# Side-chain replacements in a nanobody against a YraN family protein

Target, a YraN family protein from Levyella: MSTTLQGRNAEQAVAALYQEHGYQILEHNFRSRHGEIDIIAARGQTLHFIEVKARTNKRYAYPQEAVCAWKRRRLSLTALYYLVRHPYLPYAVYLFDVAEVYLQQRRIRVLQNAFPMESSRWMS

Starting nanobody (VHH): EVQLVESGGGLVQAGGSLRLSCAASGSISRRVIMRWYRQAPGKQRELVASIILGRIINYVDSVKGRFTISRDNAENTLYLQMNSLKPEDTAVYYCWDLNFSSSRNIYWGQGTQVTVSS

Predicted starting complex, target first:
Amino acid sequence: MSTTLQGRNAEQAVAALYQEHGYQILEHNFRSRHGEIDIIAARGQTLHFIEVKARTNKRYAYPQEAVCAWKRRRLSLTALYYLVRHPYLPYAVYLFDVAEVYLQQRRIRVLQNAFPMESSRWMS
Amino acid sequence: EVQLVESGGGLVQAGGSLRLSCAASGSISRRVIMRWYRQAPGKQRELVASIILGRIINYVDSVKGRFTISRDNAENTLYLQMNSLKPEDTAVYYCWDLNFSSSRNIYWGQGTQVTVSS
Repeated sequence: MSTTLQGRNAEQAVAALYQEHGYQILEHNFRSRHGEIDIIAARGQTLHFIEVKARTNKRYAYPQEAVCAWKRRRLSLTALYYLVRHPYLPYAVYLFDVAEVYLQQRRIRVLQNAFPMESSRWMS
Repeated sequence: EVQLVESGGGLVQAGGSLRLSCAASGSISRRVIMRWYRQAPGKQRELVASIILGRIINYVDSVKGRFTISRDNAENTLYLQMNSLKPEDTAVYYCWDLNFSSSRNIYWGQGTQVTVSS
């Protein structure tokens, strides 16, 4: 199974999990010049920017394998672009989630609010 | 959290000017986007102006050349200078702030009324 097919399967599984928990999926693979966000979903007053990590190994990922600083920055810039393009969103809270999909174990681990939007260095 | 308080609204004749202020207090260090919105009677709230990352400024077409958004970092205040006012500018004006400081990131002011008479 190709890495691209595994990634699409992982994203579909995460989207289904969020939908099962009452989230509306607003976007798949939202792109900007700075990067992409795998899933954007909402429930109530909260909007989630979701990074999906597909795992094929037999081991549970350790916390230090979370989204690195470079990827967090690119996700933050892409989320900012989404917010600029959509000035009438009704949501009051924006969160970054990480969903880890263990394909062989058929397990998903979701860390909601996994990291904040990146540093004020470029926001001041 | 963050509190936003607008001021500077009032009654003005067409062609006149007003300067709106939005003073911010609380945890304001992670401000990303600041905006002015307005809502006329019987209409939906609409975007007027944005300042993004302290330097990228956008306006709705109907106010370009007449309105100027700016900020004062030292006073944590957002401004809207409104010149050449028209009766169509009559609305409640709201300050809006995106701030990534805690579990809530969107803040609205209570609004200030602007009335432009012909």

The site combines a hydrophobic helix face (L80, L83, V84), the loop at P87 and Y88, a stretch running from A92 into the strand at V93 and Y94, and the C-terminal segment from M117 to M123. At the start, the nanobody's CDR1 and CDR2 cover the helix, its framework meets the loop, and its CDR3 lies along the strand. Numbering is sequential along each chain and follows no antibody scheme.

All structures and binding outcomes here are computed, not measured. Each trial makes a replacement in the template, the best design so far, and is judged against it.

## Trial 1: N105S

N105S, in CDR3, comes out ahead in the prediction. Asparagine and serine both pair their backbone with target A92, rest against V93 and Y94, and hydrogen-bond to the Y94 backbone. Elsewhere, binder I52 picks up target L80. The smaller polar side chain may fit more easily beside the strand, but the unchanged local contacts do not explain the gain. S105 enters the template.

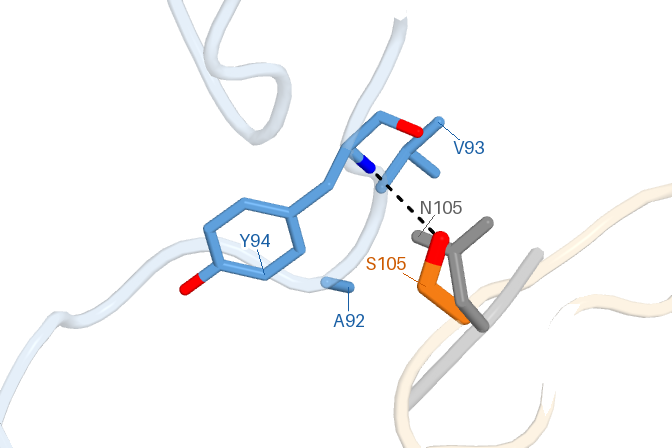
N105S beside target A92, V93 and Y94, with the old side chain in gray, the new one in orange and target residues in blue. Dashes in these pictures mark polar contacts in a single prediction; a bond that most other predictions lack is treated as absent in the text.

## Trial 2: S105D

S105D is predicted to be deleterious. Aspartate keeps the hydrogen bonds to the target backbone at A92 and Y94 but loses serine's close fit against V93 and Y94. A carboxylate is costly to strip of water, which may make it a poor neighbour for these largely nonpolar side chains. Serine stays.

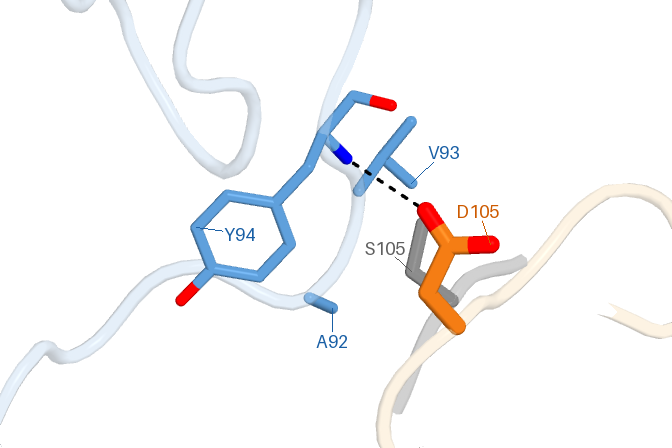
S105D with target A92, V93 and Y94.

## Trial 3: I33L

The predicted effect of I33L, in CDR1, is positive. Isoleucine touches target L80, while leucine reaches both L80 and V84, a turn further along the helix. The two side chains are the same size, but leucine branches farther from the backbone, which probably lets it cover more of this hydrophobic face. L33 is carried forward alongside S105.

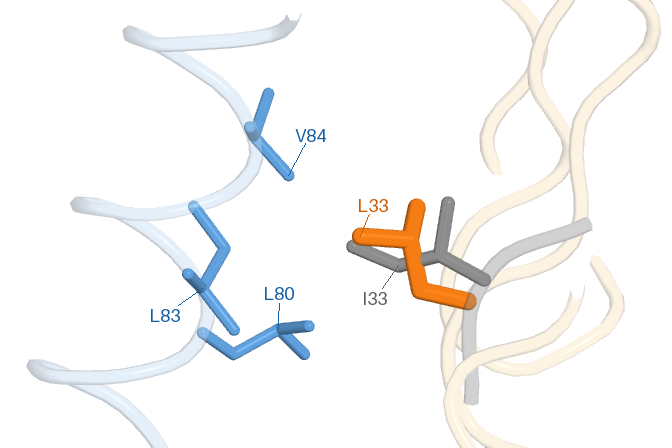
I33L with target L80, L83 and V84.

## Trial 4: R104Y

R104Y, in CDR3, comes out far behind in the prediction. Arginine only grazes target A92 and V93. Tyrosine pairs its backbone with target Y94 and lies against Y94 and M117, but the pose shifts. Binder S105 loses its backbone bond to A92 and its contact with V93, and binder L98 leaves target L83. The new contacts seem to come at the expense of a better arrangement of CDR3, and the template keeps R104.

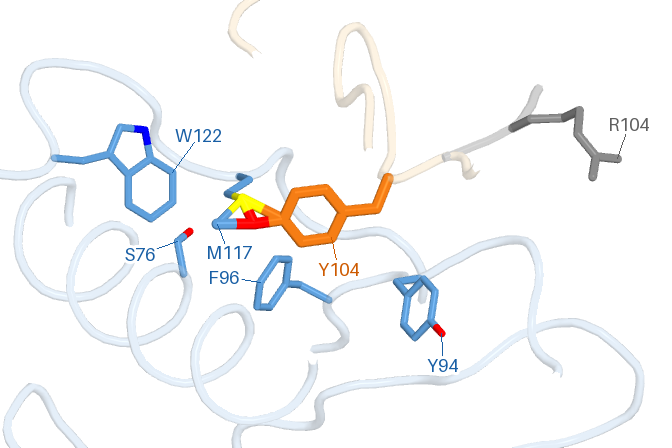
R104Y, with the old binder laid onto the new pose, near target Y94, F96, M117 and W122.

## Trial 5: R35Y

R35Y, in CDR1, is predicted to be strongly deleterious. Arginine hydrogen-bonds to the backbone of target L83 and leans on P87, where the helix gives way to the loop. With tyrosine, the model cannot place the nanobody reliably, so there are no new contacts to interpret. A rigid ring plausibly cannot reproduce arginine's reach and bonding geometry. R35 remains.

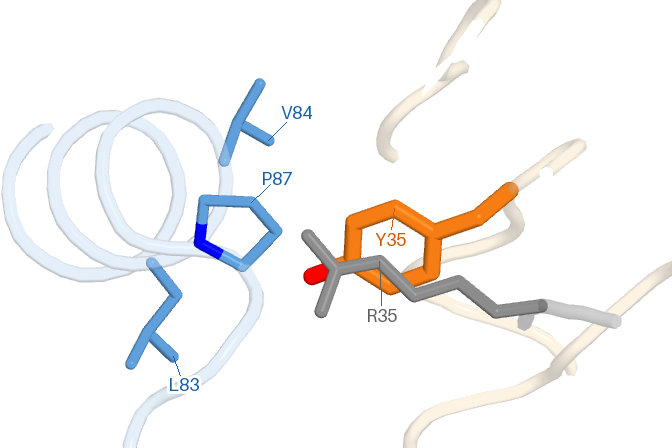
R35Y with target L83, V84 and P87.

## Trial 6: S103F

S103F, in CDR3, is neutral in the prediction. Serine and phenylalanine each make only glancing contact with target V93, and binder V32 loses a contact with target W122. The ring apparently finds no surface to bury itself against, and the replacement is not kept.

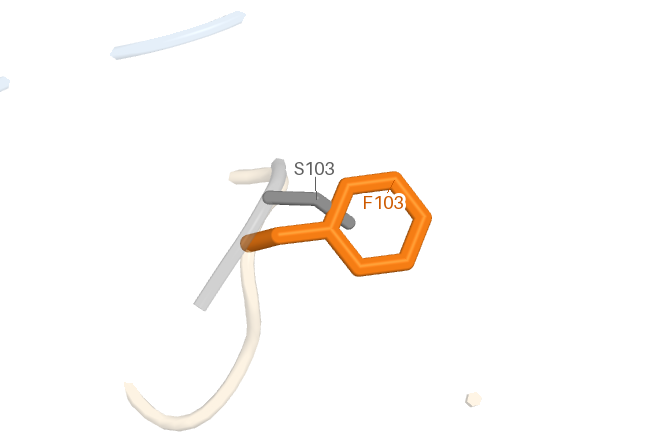
S103F, with no target residue close enough to be drawn.

## Trial 7: V32F

V32F, in CDR1, is predicted to be beneficial. In the template, valine touches target L80 and W122. Phenylalanine keeps L80 and extends to M117, E118 and S119, while both this position and binder L53 give up W122. The larger ring likely fills space between the helix and the C-terminal segment, enough to outweigh the lost tryptophan contacts. F32 joins L33 and S105 in the template.

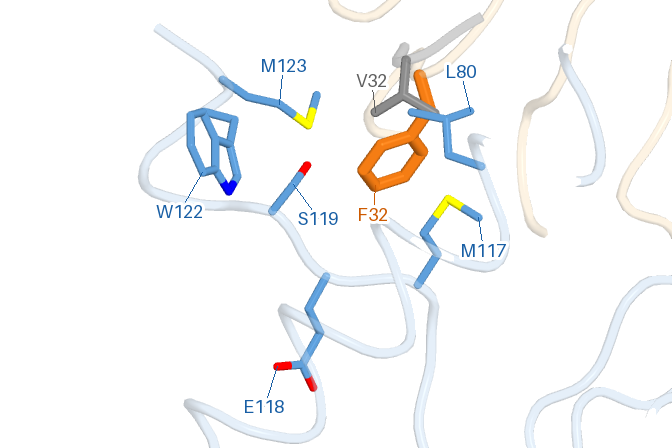
V32F with target L80, M117, E118, S119, W122 and M123.

## Trial 8: R55K

With R55K, in CDR2, the prediction is essentially unchanged. Both side chains are long and positively charged, and both merely brush target W122. The position appears too peripheral for the difference to matter, so R55 stays.

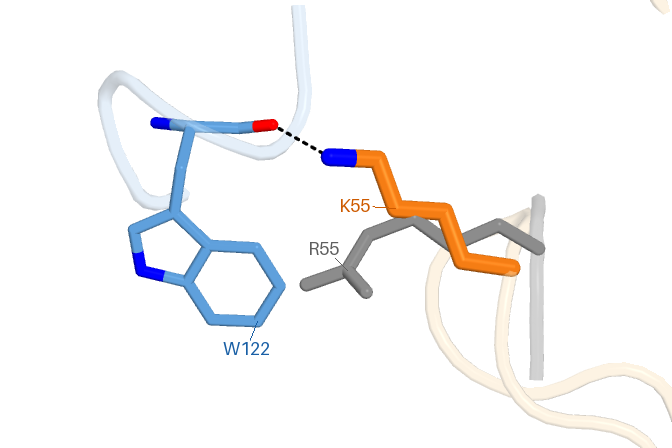
R55K with target W122.

## Trial 9: I52V

I52V, also in CDR2, comes out level with the template. Valine preserves isoleucine's contacts with target L80 and V84. A branched hydrophobic side chain seems to serve here with or without the extra carbon. The template retains I52.

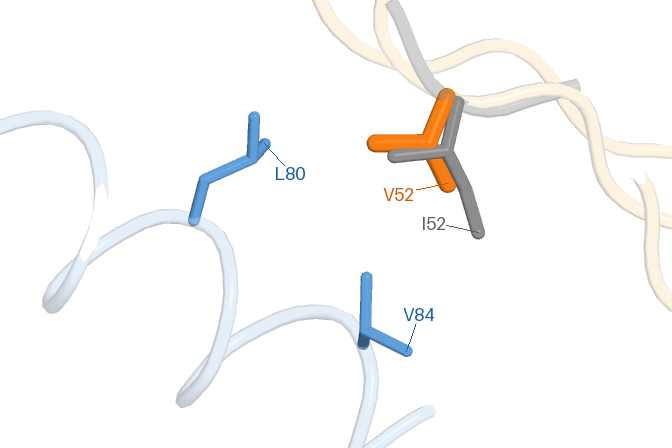
I52V with target L80 and V84.

## Trial 10: N58L

The predicted effect of N58L, in CDR2, is negligible. Leucine, like asparagine, only skims target V84, so the added hydrophobic surface probably stays exposed. Binder R35 gains a hydrogen bond to the V84 backbone and binder F32 loses target L80, with no net benefit. N58 stays.

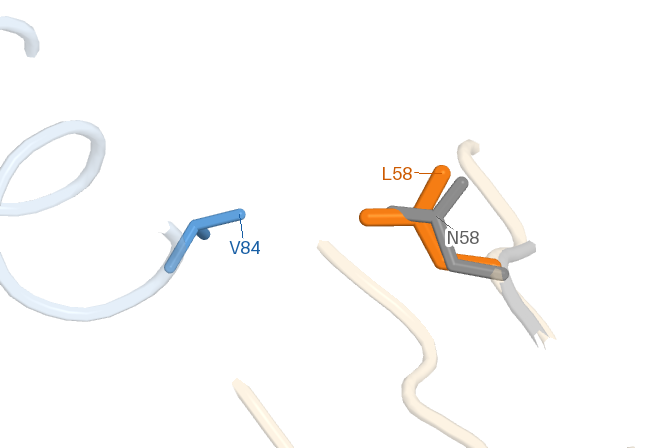
N58L with target V84.

## Trial 11: S105N

S105N, which restores the starting residue, comes out behind in the prediction. Serine's hydrogen bonds to target A92 and Y94 and its fit against V93 and Y94 give way to a faint touch on A92. Binder L98 also loses target L83.

Asparagine makes those strand contacts in the starting design, so it is capable of them, but it may hold them less dependably than serine. The direction agrees with trial 1, and S105 is retained.

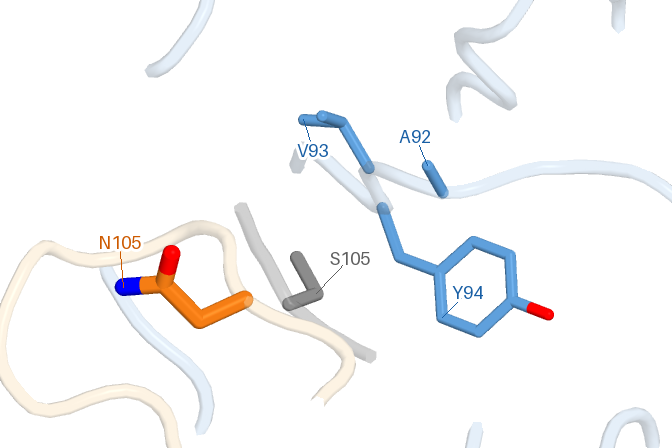
S105N with target A92, V93 and Y94.

## Trial 12: I106G

For I106G, in CDR3, the predicted effect is strongly negative. Isoleucine pairs its backbone with target A92 and sets its side chain against A92 and Y94, whereas glycine hardly reaches A92. Binder L98 loses target M117, though binder L33 gains L83.

Glycine has the atoms needed for the backbone bond, yet that bond disappears too. This suggests that the branched side chain both supplies hydrophobic contact and holds the backbone in an extended shape suited to pairing. I106 stays.

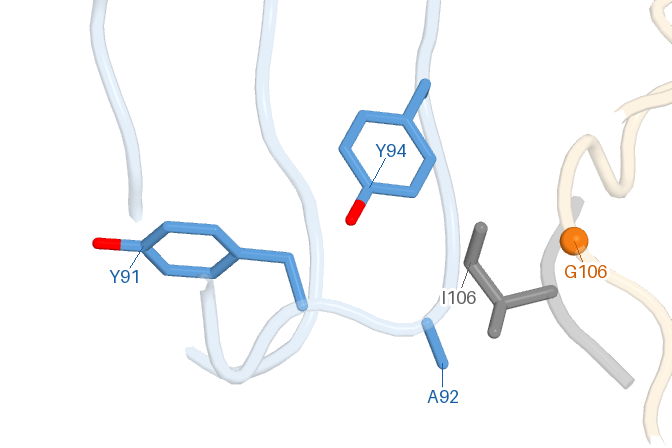
I106G with target Y91, A92 and Y94.

## Trial 13: R31V

R31V, in CDR1, is predicted to be neutral. Neither arginine nor valine makes lasting contact with the target, which may be why removing the charge matters little. Neighbouring binder F32 loses target L80, as in trial 10, again without an overall penalty. The replacement is not adopted.

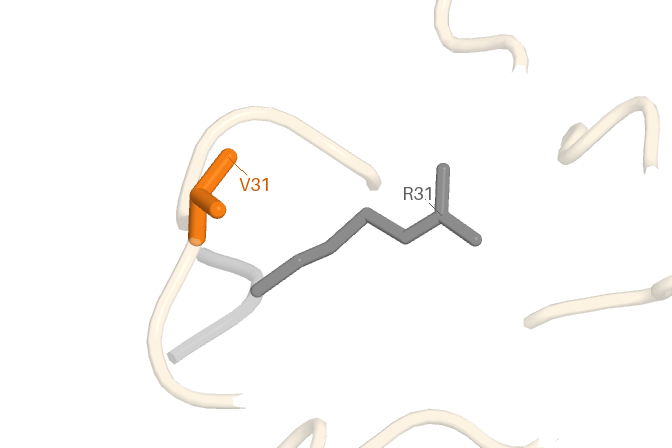
R31V, with no target residue near enough to be shown.

## Trial 14: S105A

S105A has a negative predicted effect. Alanine retains only marginal contact with target A92, losing serine's hydrogen bonds and its fit against V93 and Y94. Binder I106 also comes away from Y94. New contacts from binder F32, L33 and R35 to target W122, L83 and V84, respectively, do not compensate.

Small size alone is therefore not enough. Taken with asparagine and aspartate, the result suggests that this position needs a compact, uncharged group able to hydrogen-bond to the target backbone. Serine remains.

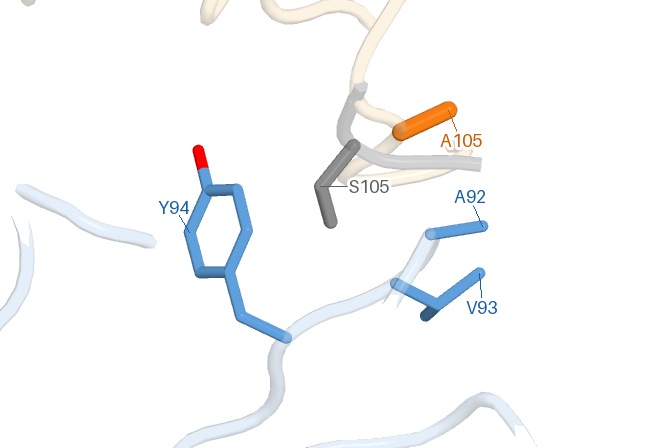
S105A with target A92, V93 and Y94.

## Trial 15: R35K

R35K falls far behind the template in the prediction. Arginine bonds to the target L83 backbone and contacts P87, but lysine, like tyrosine, yields no dependable model of the complex. Since lysine keeps the positive charge, the likely requirement is the guanidinium group itself, with its longer reach and flat array of hydrogen-bond donors. R35 is kept.

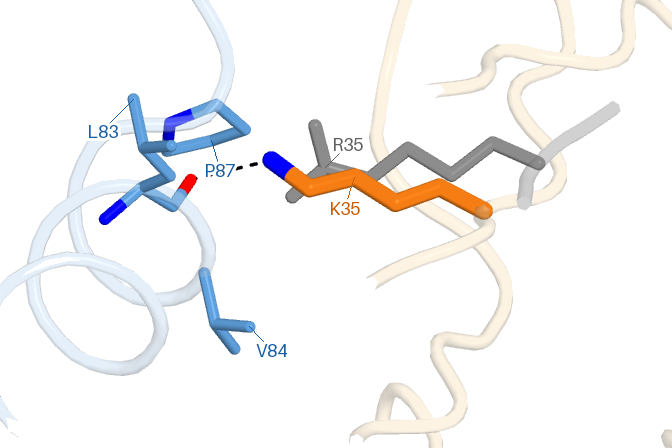
R35K with target L83, V84 and P87.

## Trial 16: R104L

R104L is predicted to be deleterious, though less so than R104Y. Where arginine scarcely meets target A92 and V93, leucine pairs its backbone with Y94 and contacts Y94 and M117, just as tyrosine does. In the altered pose, binder F100 gains target P116, but binder F32 loses L80 and E118, and binder L98 loses M117.

Both hydrophobic replacements seem to draw position 104 onto the target and disturb contacts elsewhere. Arginine may do better because it is readily left in solvent, and it stays.

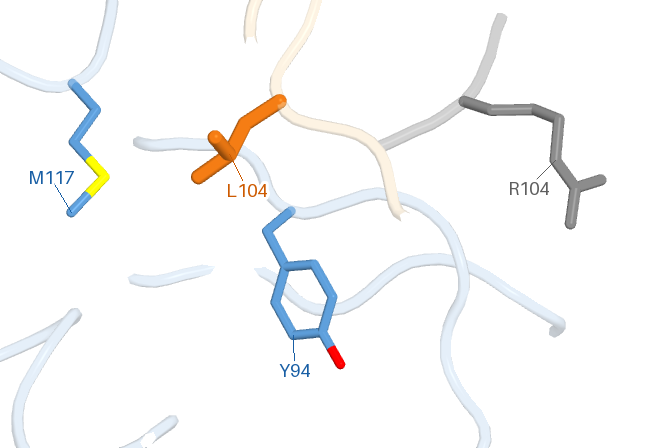
R104L, with the old binder laid onto the new pose, beside target Y94 and M117.

## The resulting design

The best design is the template from trial 7, carrying V32F + I33L + N105S. It comes out far ahead of the start in the prediction, and its interface is modelled with confidence.

Final sequence: EVQLVESGGGLVQAGGSLRLSCAASGSISRRFLMRWYRQAPGKQRELVASIILGRIINYVDSVKGRFTISRDNAENTLYLQMNSLKPEDTAVYYCWDLNFSSSRSIYWGQGTQVTVSS

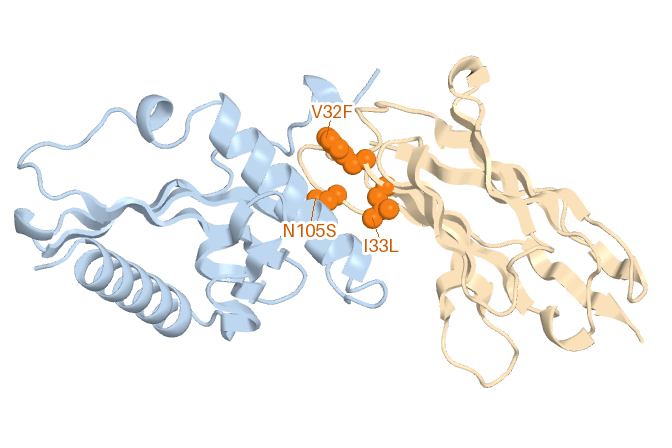
The whole final complex, with the target in pale blue, the binder in pale orange and the side chains that differ from the start as orange spheres.

## What this target wants from a binder

On the target helix, the predictions favor well-fitted hydrophobic side chains: phenylalanine at binder position 32 to span L80 and the M117 to S119 segment, leucine at 33 to cover L80 and V84, and isoleucine or valine at 52. At the helix end, they strongly favor arginine at binder position 35, bonded to the target L83 backbone.

Along target A92 to Y94, they favor backbone pairing supported by serine at binder position 105 and isoleucine at 106. Binder Y37 and L47 hold the target loop at P87 and Y88, while binder L53, L98 and F100 add hydrophobic contact with the helix, Y94 and M117. These five positions are untested, so their best side chains are unknown.

The predictions argue against lysine or tyrosine at binder position 35, aspartate, asparagine or alanine at 105, and glycine at 106. They also disfavor tyrosine or leucine at 104, despite the extra local contacts. The replacements tried at the peripheral positions 31, 55, 58 and 103 bring no predicted gain.